# Shaping a minibinder for Phytoplasma dihydrofolate reductase

The starting design is a 67-residue helical minibinder that rests against strands and loops of dihydrofolate reductase from Phytoplasma.

Target sequence: MISLIAAVDVNFTIGFHNRLPWHFPKDLMFFRQKTLQKNVLMGWQTYLSLKQYYGSKPFPFKDVYVASHETKNILNINVINDLIMFLKKMKYSQQDLFIIGGSQIYHQSLSYVDVMYLTHVLGRYQGDSFFPRFDYKKYVIKKKTNVDKLIFVMYQKLKNSELINYV

Starting binder sequence: MDDDVLYLNSLAQQLEQVGPDDPLGDELIKLMLKQMRKIKKKYPDVPEAFLYVVLRVIIDFLKKRNQ

The predicted pose of the binder on its target:
Amino acid sequence: MISLIAAVDVNFTIGFHNRLPWHFPKDLMFFRQKTLQKNVLMGWQTYLSLKQYYGSKPFPFKDVYVASHETKNILNINVINDLIMFLKKMKYSQQDLFIIGGSQIYHQSLSYVDVMYLTHVLGRYQGDSFFPRFDYKKYVIKKKTNVDKLIFVMYQKLKNSELINYV
Amino acid sequence: MDDDVLYLNSLAQQLEQVGPDDPLGDELIKLMLKQMRKIKKKYPDVPEAFLYVVLRVIIDFLKKRNQ
């Protein structure tokens, strides 16, 4: 099962200058809870941001995949140079994966995602990085939780549209 | 936009707390629909998915009423 997790503001902002434009501990706690000891996929800039945050401490993930066009050897990191082929492989083998950003990775991977965990931040922030616009009619809201100025939403992709397309 | 969105969300949270037979529910729905139209007109680029989250609250309330 391929899952995605992100926090977006009212304009789908996800970042500014390679950082979150906000600080919400309850969203950070939710992110940690969902991704703890899970396989994760991220872009290079997201990897650099996490590496800076954790310093010498290990990541709290199981297998770590980082998309990069360059061949790199990084201890305990699986560098992926063909993102689409990797996503197809993970979907075919039914392996669990969390996509954790950034903007380019979300844009390229969204069509492969079975479940989206979106935190809707009820505010407007300056941003230069955005989550892709998606067709909400292709998803059902399985769970919704309001906490302060946050709405945690679990979107599950509908499968019935694939059955309707039989010839 | 923040104040408009926060107001809409507060109406949605209030609707979640009222029972299906409470006449306050109809008034809250009316206010929510008016606020959604205001936001869409004032901010035409707002992602439809956010408005869908709020609309789902209305749909769920109406389903409870018709059970």
């Amino acid at each position: 099962m391929i899952s995605l997790i992100a926090a977006v503001d009212v304009n789908f902002t996800i970042g500014f200058h390679n950082r979150l434009p906000w600080h919400f501990p309850k969203d950070l706690m939710f992110f940690r809870q969902k991704t703890l000891q899970k396989n994760v996929l991220m872009g290079w800039q997201t990897y650099l941001s996490l590496k800076q945050y954790y310093g010498s401490k290990p990541f709290p993930f199981k297998d770590v995949y980082v998309a990069s066009h360059e061949t790199k050897n990084i201890l305990n990191i699986n560098v992926i140079n063909d993102l689409i082929m990797f996503l197809k492989k993970m979907k075919y083998s039914q392996q669990d994966l969390f996509i954790i950003g950034g903007s380019q990775i979300y844009h390229q991977s969204l069509s492969y995602v079975d479940v989206m965990y979106l935190t809707h931040v009820l505010g407007r922030y300056q941003g230069d990085s955005f989550f892709p616009r998606f067709d909400y009619k292709k998803y059902v809201i399985k769970k919704k939780t309001n906490v302060d100025k946050l709405i945690f939403v679990m979107y599950q992709k509908l499968k019935n549209s694939e059955l309707i397309n039989y010839v | 936009m923040d104040d408009d969105v926060l107001y809409l969300n507060s109406l949605a949270q209030q609707l979640e707390q009222v029972g299906p037979d409470d006449p306050l529910g109809d008034e809250l729905i009316k206010l929510m629909l008016k606020q959604m139209r205001k936001i869409k007109k004032k901010y035409p680029d707002v992602p439809e998915a956010f408005l869908y989250v709020v609309l789902r609250v209305i749909i769920d309330f109406l389903k409870k009423r018709n059970q």

The binder's helix 1 runs past the target's V10 and L122, with binder N9 hydrogen-bonding to target N146 and binder E16 forming a salt bridge with target K144. Helix 3 covers the target's F134, Y136, I141 and V153, while the loop before it meets the target's N11, F12 and R133. All structures and binding effects here are computed predictions, not experimental findings.

Each variant is built on and compared with the current lead, the best design so far. Substitutions always refer to the binder.

## The helices and the adjoining loops

Problem: How does D45E + Y52K + R56Y compare with the starting design?

Solution: It ranks worse. In the current lead, the backbone of D45 hydrogen-bonds to target R133, and Y52 and R56 both lie against target I141. The variant cannot be placed reliably, so losing the aromatic ring at binder position 52 is only one possible cause.

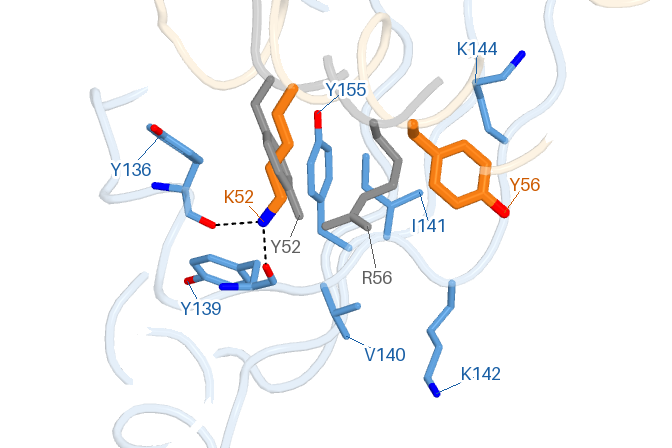
Y52K + R56Y near target Y136, I141 and K144, with old side chains gray, new ones orange and target residues blue. Throughout, dashed lines are the polar contacts of just the one model drawn; the text goes by what most predictions agree on, which may be fewer bonds.

Problem: What follows from Y43R + E48D + F50M + Y52P?

Solution: Computed binding goes down sharply, and no dependable pose emerges. Three binder rings that met the target's R124, L122, Y136 and I141 disappear together. Proline may also distort helix 3, since it cannot donate a backbone hydrogen bond.

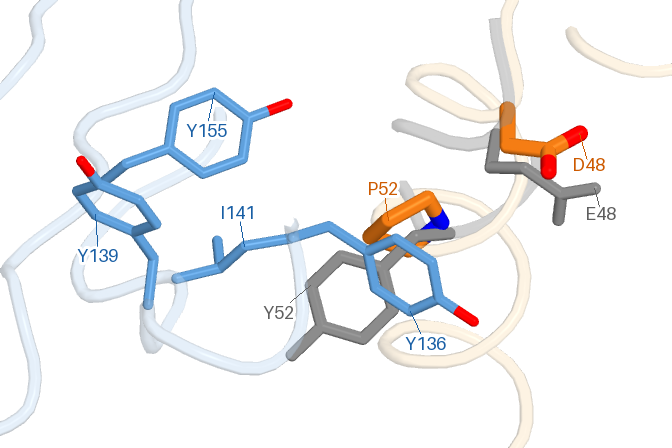
Y52P + E48D overlaid on the current lead's pose, near target Y136 and I141.

Problem: What does Q13N + E16Y + R56I do?

Solution: Predicted affinity is far lower. The original side chains touch the target's N146, K144 and I141, respectively. The new contacts are uncertain, but neutral tyrosine cannot keep the salt bridge to target K144, which may contribute.

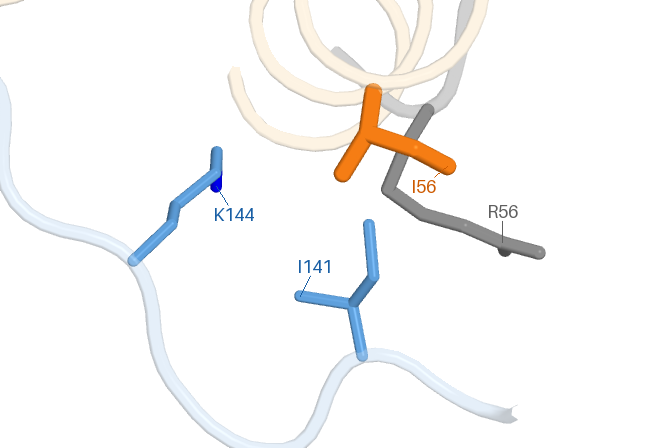
R56I beside target I141 and K144.

Problem: How does M1Y + Q13M + E16R fare?

Solution: The predicted effect is strongly negative, with no clear placement. Binder M1 originally lies against target R124, and binder Q13 against target N146. E16R puts a positive charge where target K144 had an acidic partner, so repulsion is plausible, though not isolated.

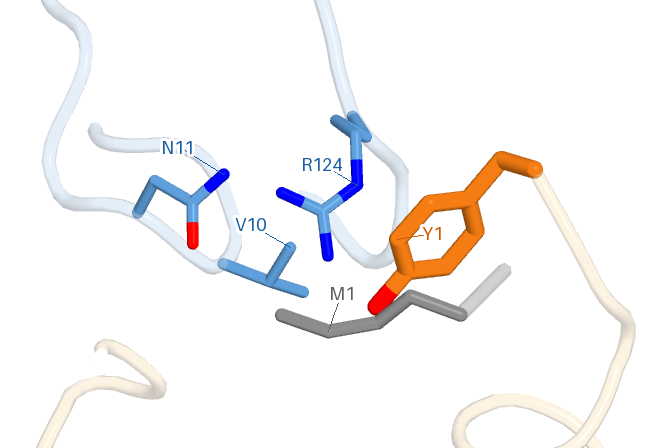
M1Y overlaid on the current lead's pose, near target V10, N11 and R124.

Problem: What is the effect of S10D alone?

Solution: It is predicted to diminish binding. Binder S10 has no lasting contact with the target and the variant's pose is uncertain, so contacts do not explain the result. Aspartate's poor fit within helices is one possibility.

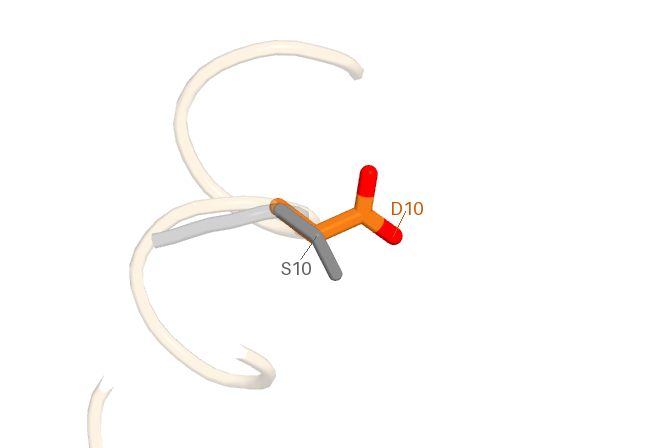
S10D, with no target residue near enough to draw.

Problem: Where does M1R + E16N + D45Q rank?

Solution: It ranks far worse and has no trustworthy pose. The replaced residues met the target's R124, K144 and R133. Removing two acids and adding arginine probably suits these basic neighbours poorly, and the salt bridge is again forfeited.

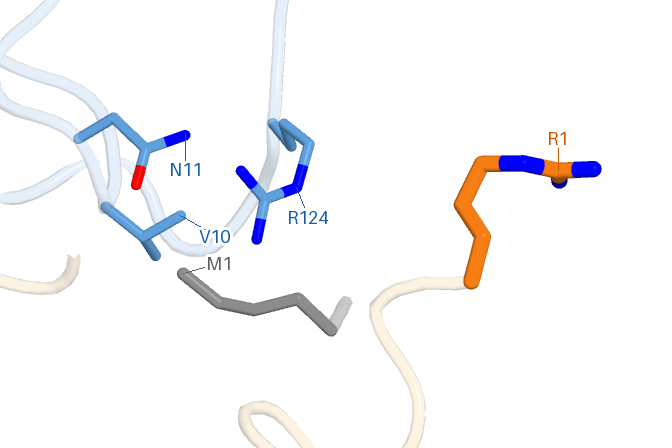
M1R overlaid on the current lead's pose, near target V10, N11 and R124.

Problem: What happens with Y43D + P47Q + E48M + Y52K?

Solution: Computed binding goes down steeply. The original residues span the target's R124, F12, Y136 and I141. Trading three rings for polar side chains may strip away packing, but the new contacts cannot be established.

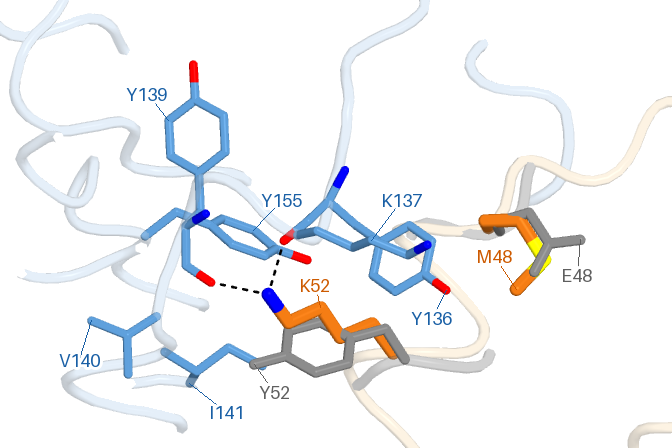
Y52K + E48M near target Y136, K137 and I141.

## Around the target's N146 and I151

Problem: How does the design respond to N9V?

Solution: Predicted affinity is much lower, and the pose becomes uncertain. Binder N9 touches target L122 and hydrogen-bonds to target N146. Valine cannot make that bond, but shape may be the real difficulty: it branches close to the backbone and could crowd this site or strain helix 1.

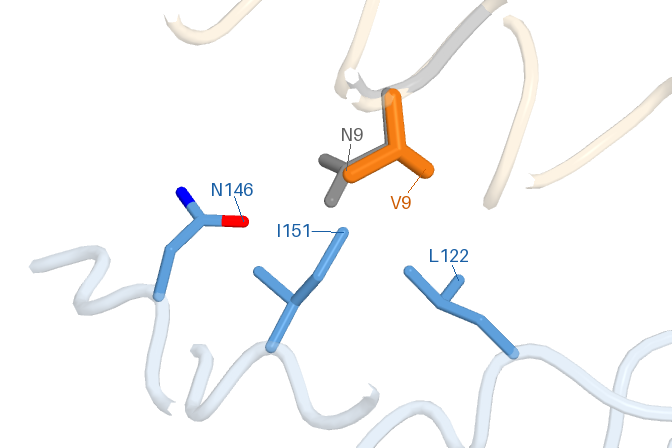
N9V overlaid on the current lead's pose, among target L122, N146 and I151.

Problem: What does V54H do?

Solution: It is predicted to boost binding, and the variant becomes the current lead. Valine had no persistent target contact, and histidine only grazes target I151. Elsewhere, binder F50 reaches target V10, and binder Y52 and R56 gain hydrogen bonds to target Y166. The benefit may therefore be indirect, through the seating of helix 3.

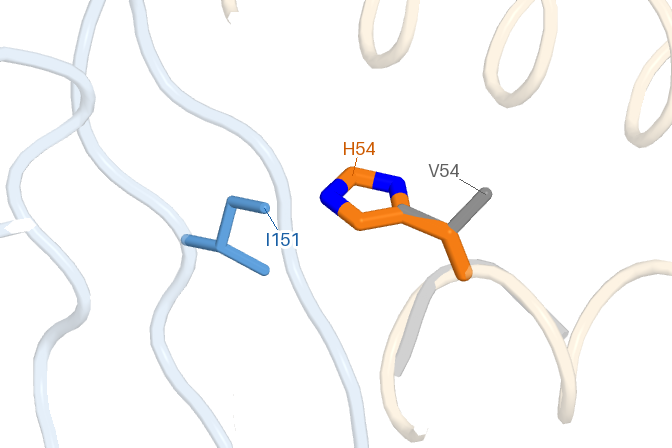
V54H beside target I151.

## Around the target's V10, F12 and L122

Problem: How does L6I + D45E + P47S + E48D compare with the current lead?

Solution: It ranks better, and all four substitutions carry forward. Binder P47 rested on the target's N11, F12 and R133. Serine stays against target F12 and hydrogen-bonds to the backbone of target V10 through both its own backbone and its side chain. Proline has neither a backbone NH nor a hydroxyl, making this a plausible but unisolated source of the gain.

Binder V46 and A49 also gain packing on target V10 and F12, respectively. Binder D48 keeps the contact with target Y136, while binder I6 and E45 touch the target only lightly and the bond to target R133 is lost.

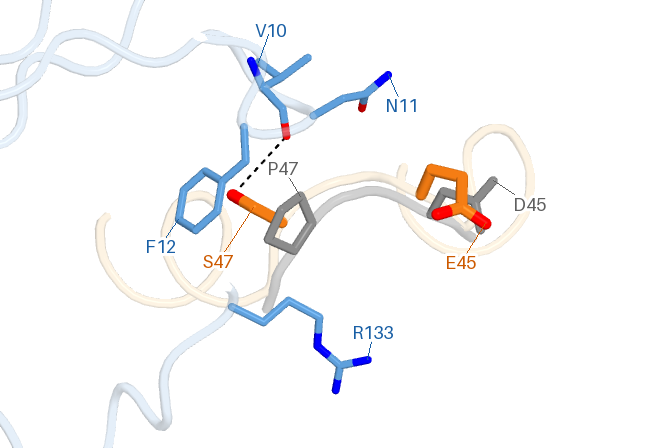
P47S + D45E near target V10, N11, F12 and R133.

Problem: What comes of N9E + Y43V + E45L + F50Y?

Solution: The predicted effect is strongly negative. Binder E9 retains the hydrogen bond to target N146, binder Y50 keeps the old ring's partners, and binder V43 and L45 engage target R124 and R133. Binder M1, D2 and Q13 lose packing while I6 gains some. Helix 1 may shift, but these mixed changes hardly explain so large a drop.

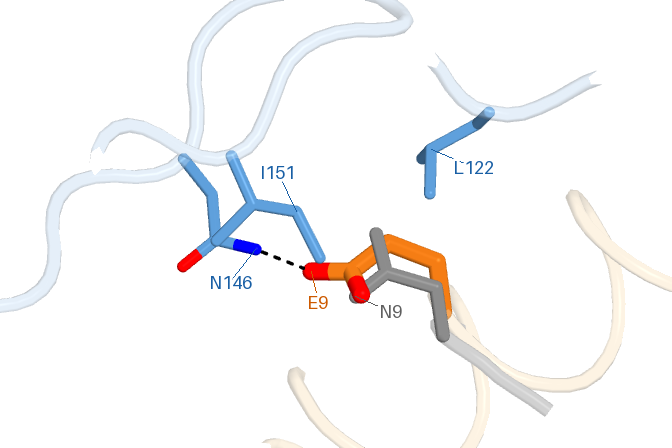
N9E among target L122, N146 and I151.

Problem: How does M1W + V5L + S47W + F50Y fare?

Solution: It ranks far worse. Binder W47 reaches the target's H120 and F134 but lacks serine's hydroxyl, and binder L5 adds target G123. The other two keep their partners. Meanwhile, binder D2 lets go of target G123 and R124, and binder V46 leaves target V10. Added bulk may displace neighbouring contacts.

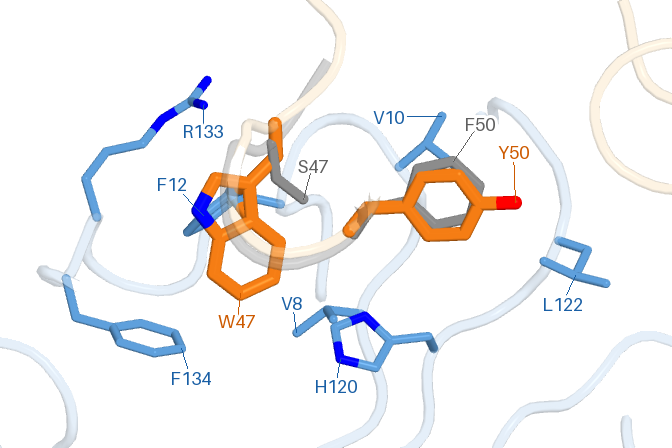
S47W + F50Y near target V10, F12, H120, L122 and F134.

Problem: What is the effect of V5L + I6F + K63R?

Solution: Predicted affinity is about unchanged, so the current lead stays. Binder L5 adds target G123, and binder F6 settles against target L122 and K149. Position 63 moves its hydrogen bond from the backbone of target V167 to that of Y166. Contacts lost by binder M1 and D2 may offset the added packing.

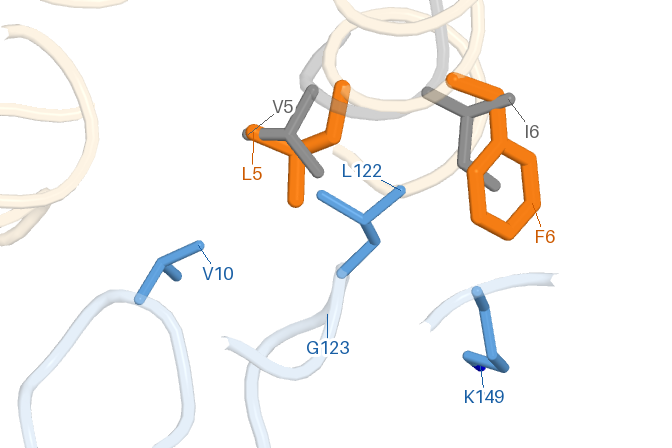
V5L + I6F near target V10, L122, G123 and K149.

Problem: Where does V46Y + S47W + Y52L rank?

Solution: It ranks much worse, without a reliable pose. Binder V46 and S47 had fitted against target V10, and two large rings may overcrowd that spot. Leucine also cannot reproduce binder Y52's hydrogen bond to target Y166.

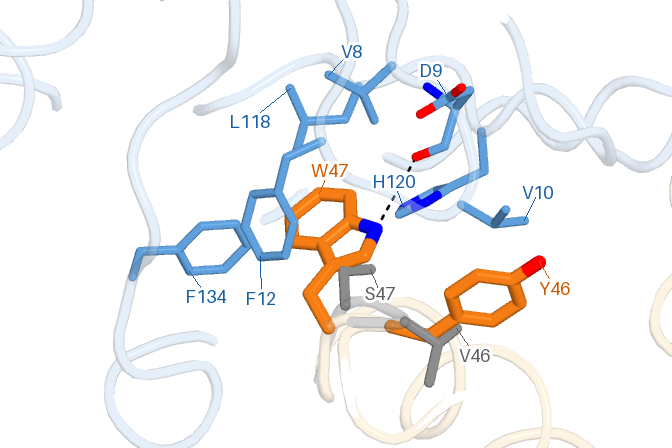
S47W + V46Y near target V10, F12, H120 and F134.

## Around the target's G123, R124 and K149

Problem: What follows from D2E + N9A + Q13E?

Solution: Computed binding goes up, making this the current lead. Binder D2 lay by target G123 and R124, whereas the longer glutamate forms a salt bridge with target K149. Binder A9 still touches target L122, and binder E13 stays against target N146. The hydrogen bond from position 9 is gone, suggesting that valine's earlier difficulty was more about shape.

Elsewhere, binder I6 and E45 gain packing, binder Y52 bonds to the backbone of target Y139, and binder S47 loses its side-chain bond to target V10. No single substitution can take the credit.

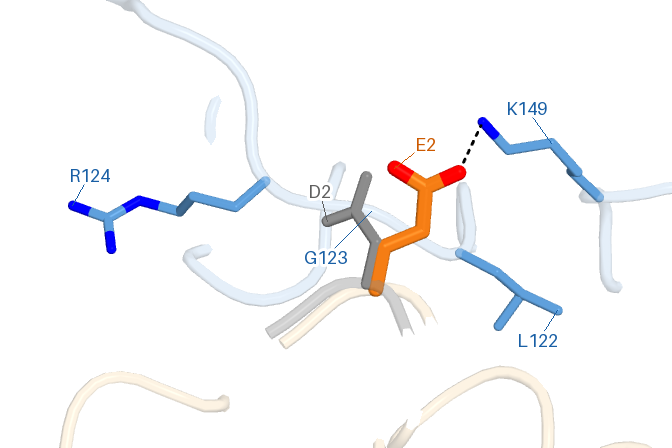
D2E near target G123, R124 and K149.

Problem: What happens with E2D + Q17S + R56Q?

Solution: Predicted affinity is lower, and the current lead is kept. Binder D2 returns to target G123 and R124, giving up the salt bridge with target K149. Binder Q56 keeps target I141 but loses target Y166, while position 17 has no steady contact in either form. Both losses could reflect shorter reach.

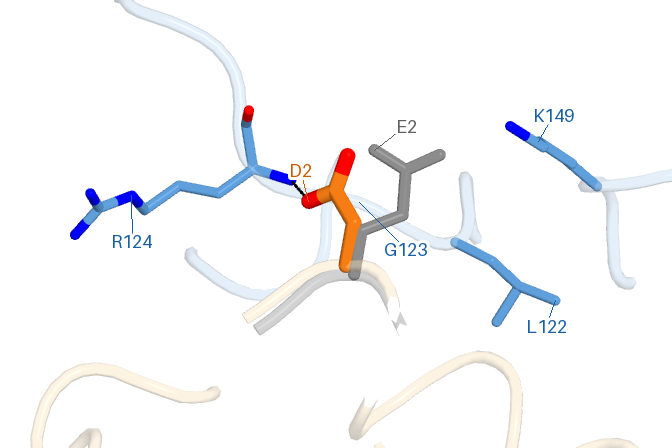
E2D near target G123, R124 and K149.

## The whole interface

The best design carries D2E + L6I + N9A + Q13E + D45E + P47S + E48D + V54H. It ranks far better than the start, and its interface is predicted with confidence.

Final binder sequence: MEDDVIYLASLAEQLEQVGPDDPLGDELIKLMLKQMRKIKKKYPEVSDAFLYVHLRVIIDFLKKRNQ

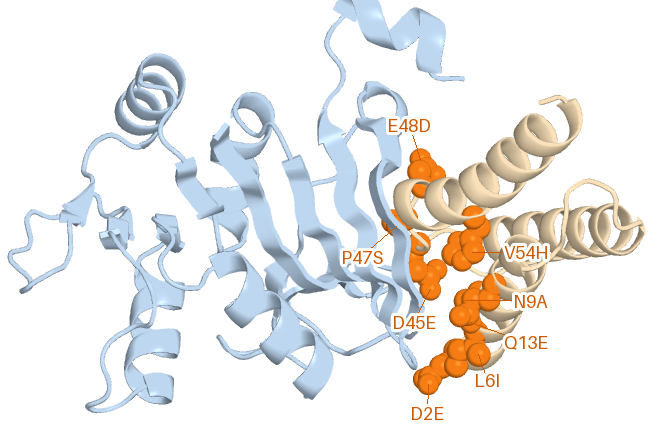
The final complex, with the target pale blue, the binder pale orange and side chains that differ from the start as orange spheres.

The predictions favor nonpolar side chains around target L122, supplied by binder V5, I6, A9 and F50. Acids flank this patch: binder E2, E16 and E45 pair with target K149, K144 and R124, respectively. In the binder's loop, compact V46 and S47 suit target V10, with position 47 bonding backbone to backbone.

Along helix 3, the favored pattern has small nonpolar A49 and V53, aromatic Y52 against target Y136 and I141, and long R56 reaching target Y166. Histidine at binder position 54 is the only substitution predicted to help when tried alone.

The predictions argue against valine at binder position 9 and aspartate at 10. With less certainty, because these changes came in groups, they also disfavor removing the acid at 16, placing tryptophan at 47, and replacing F50 or Y52.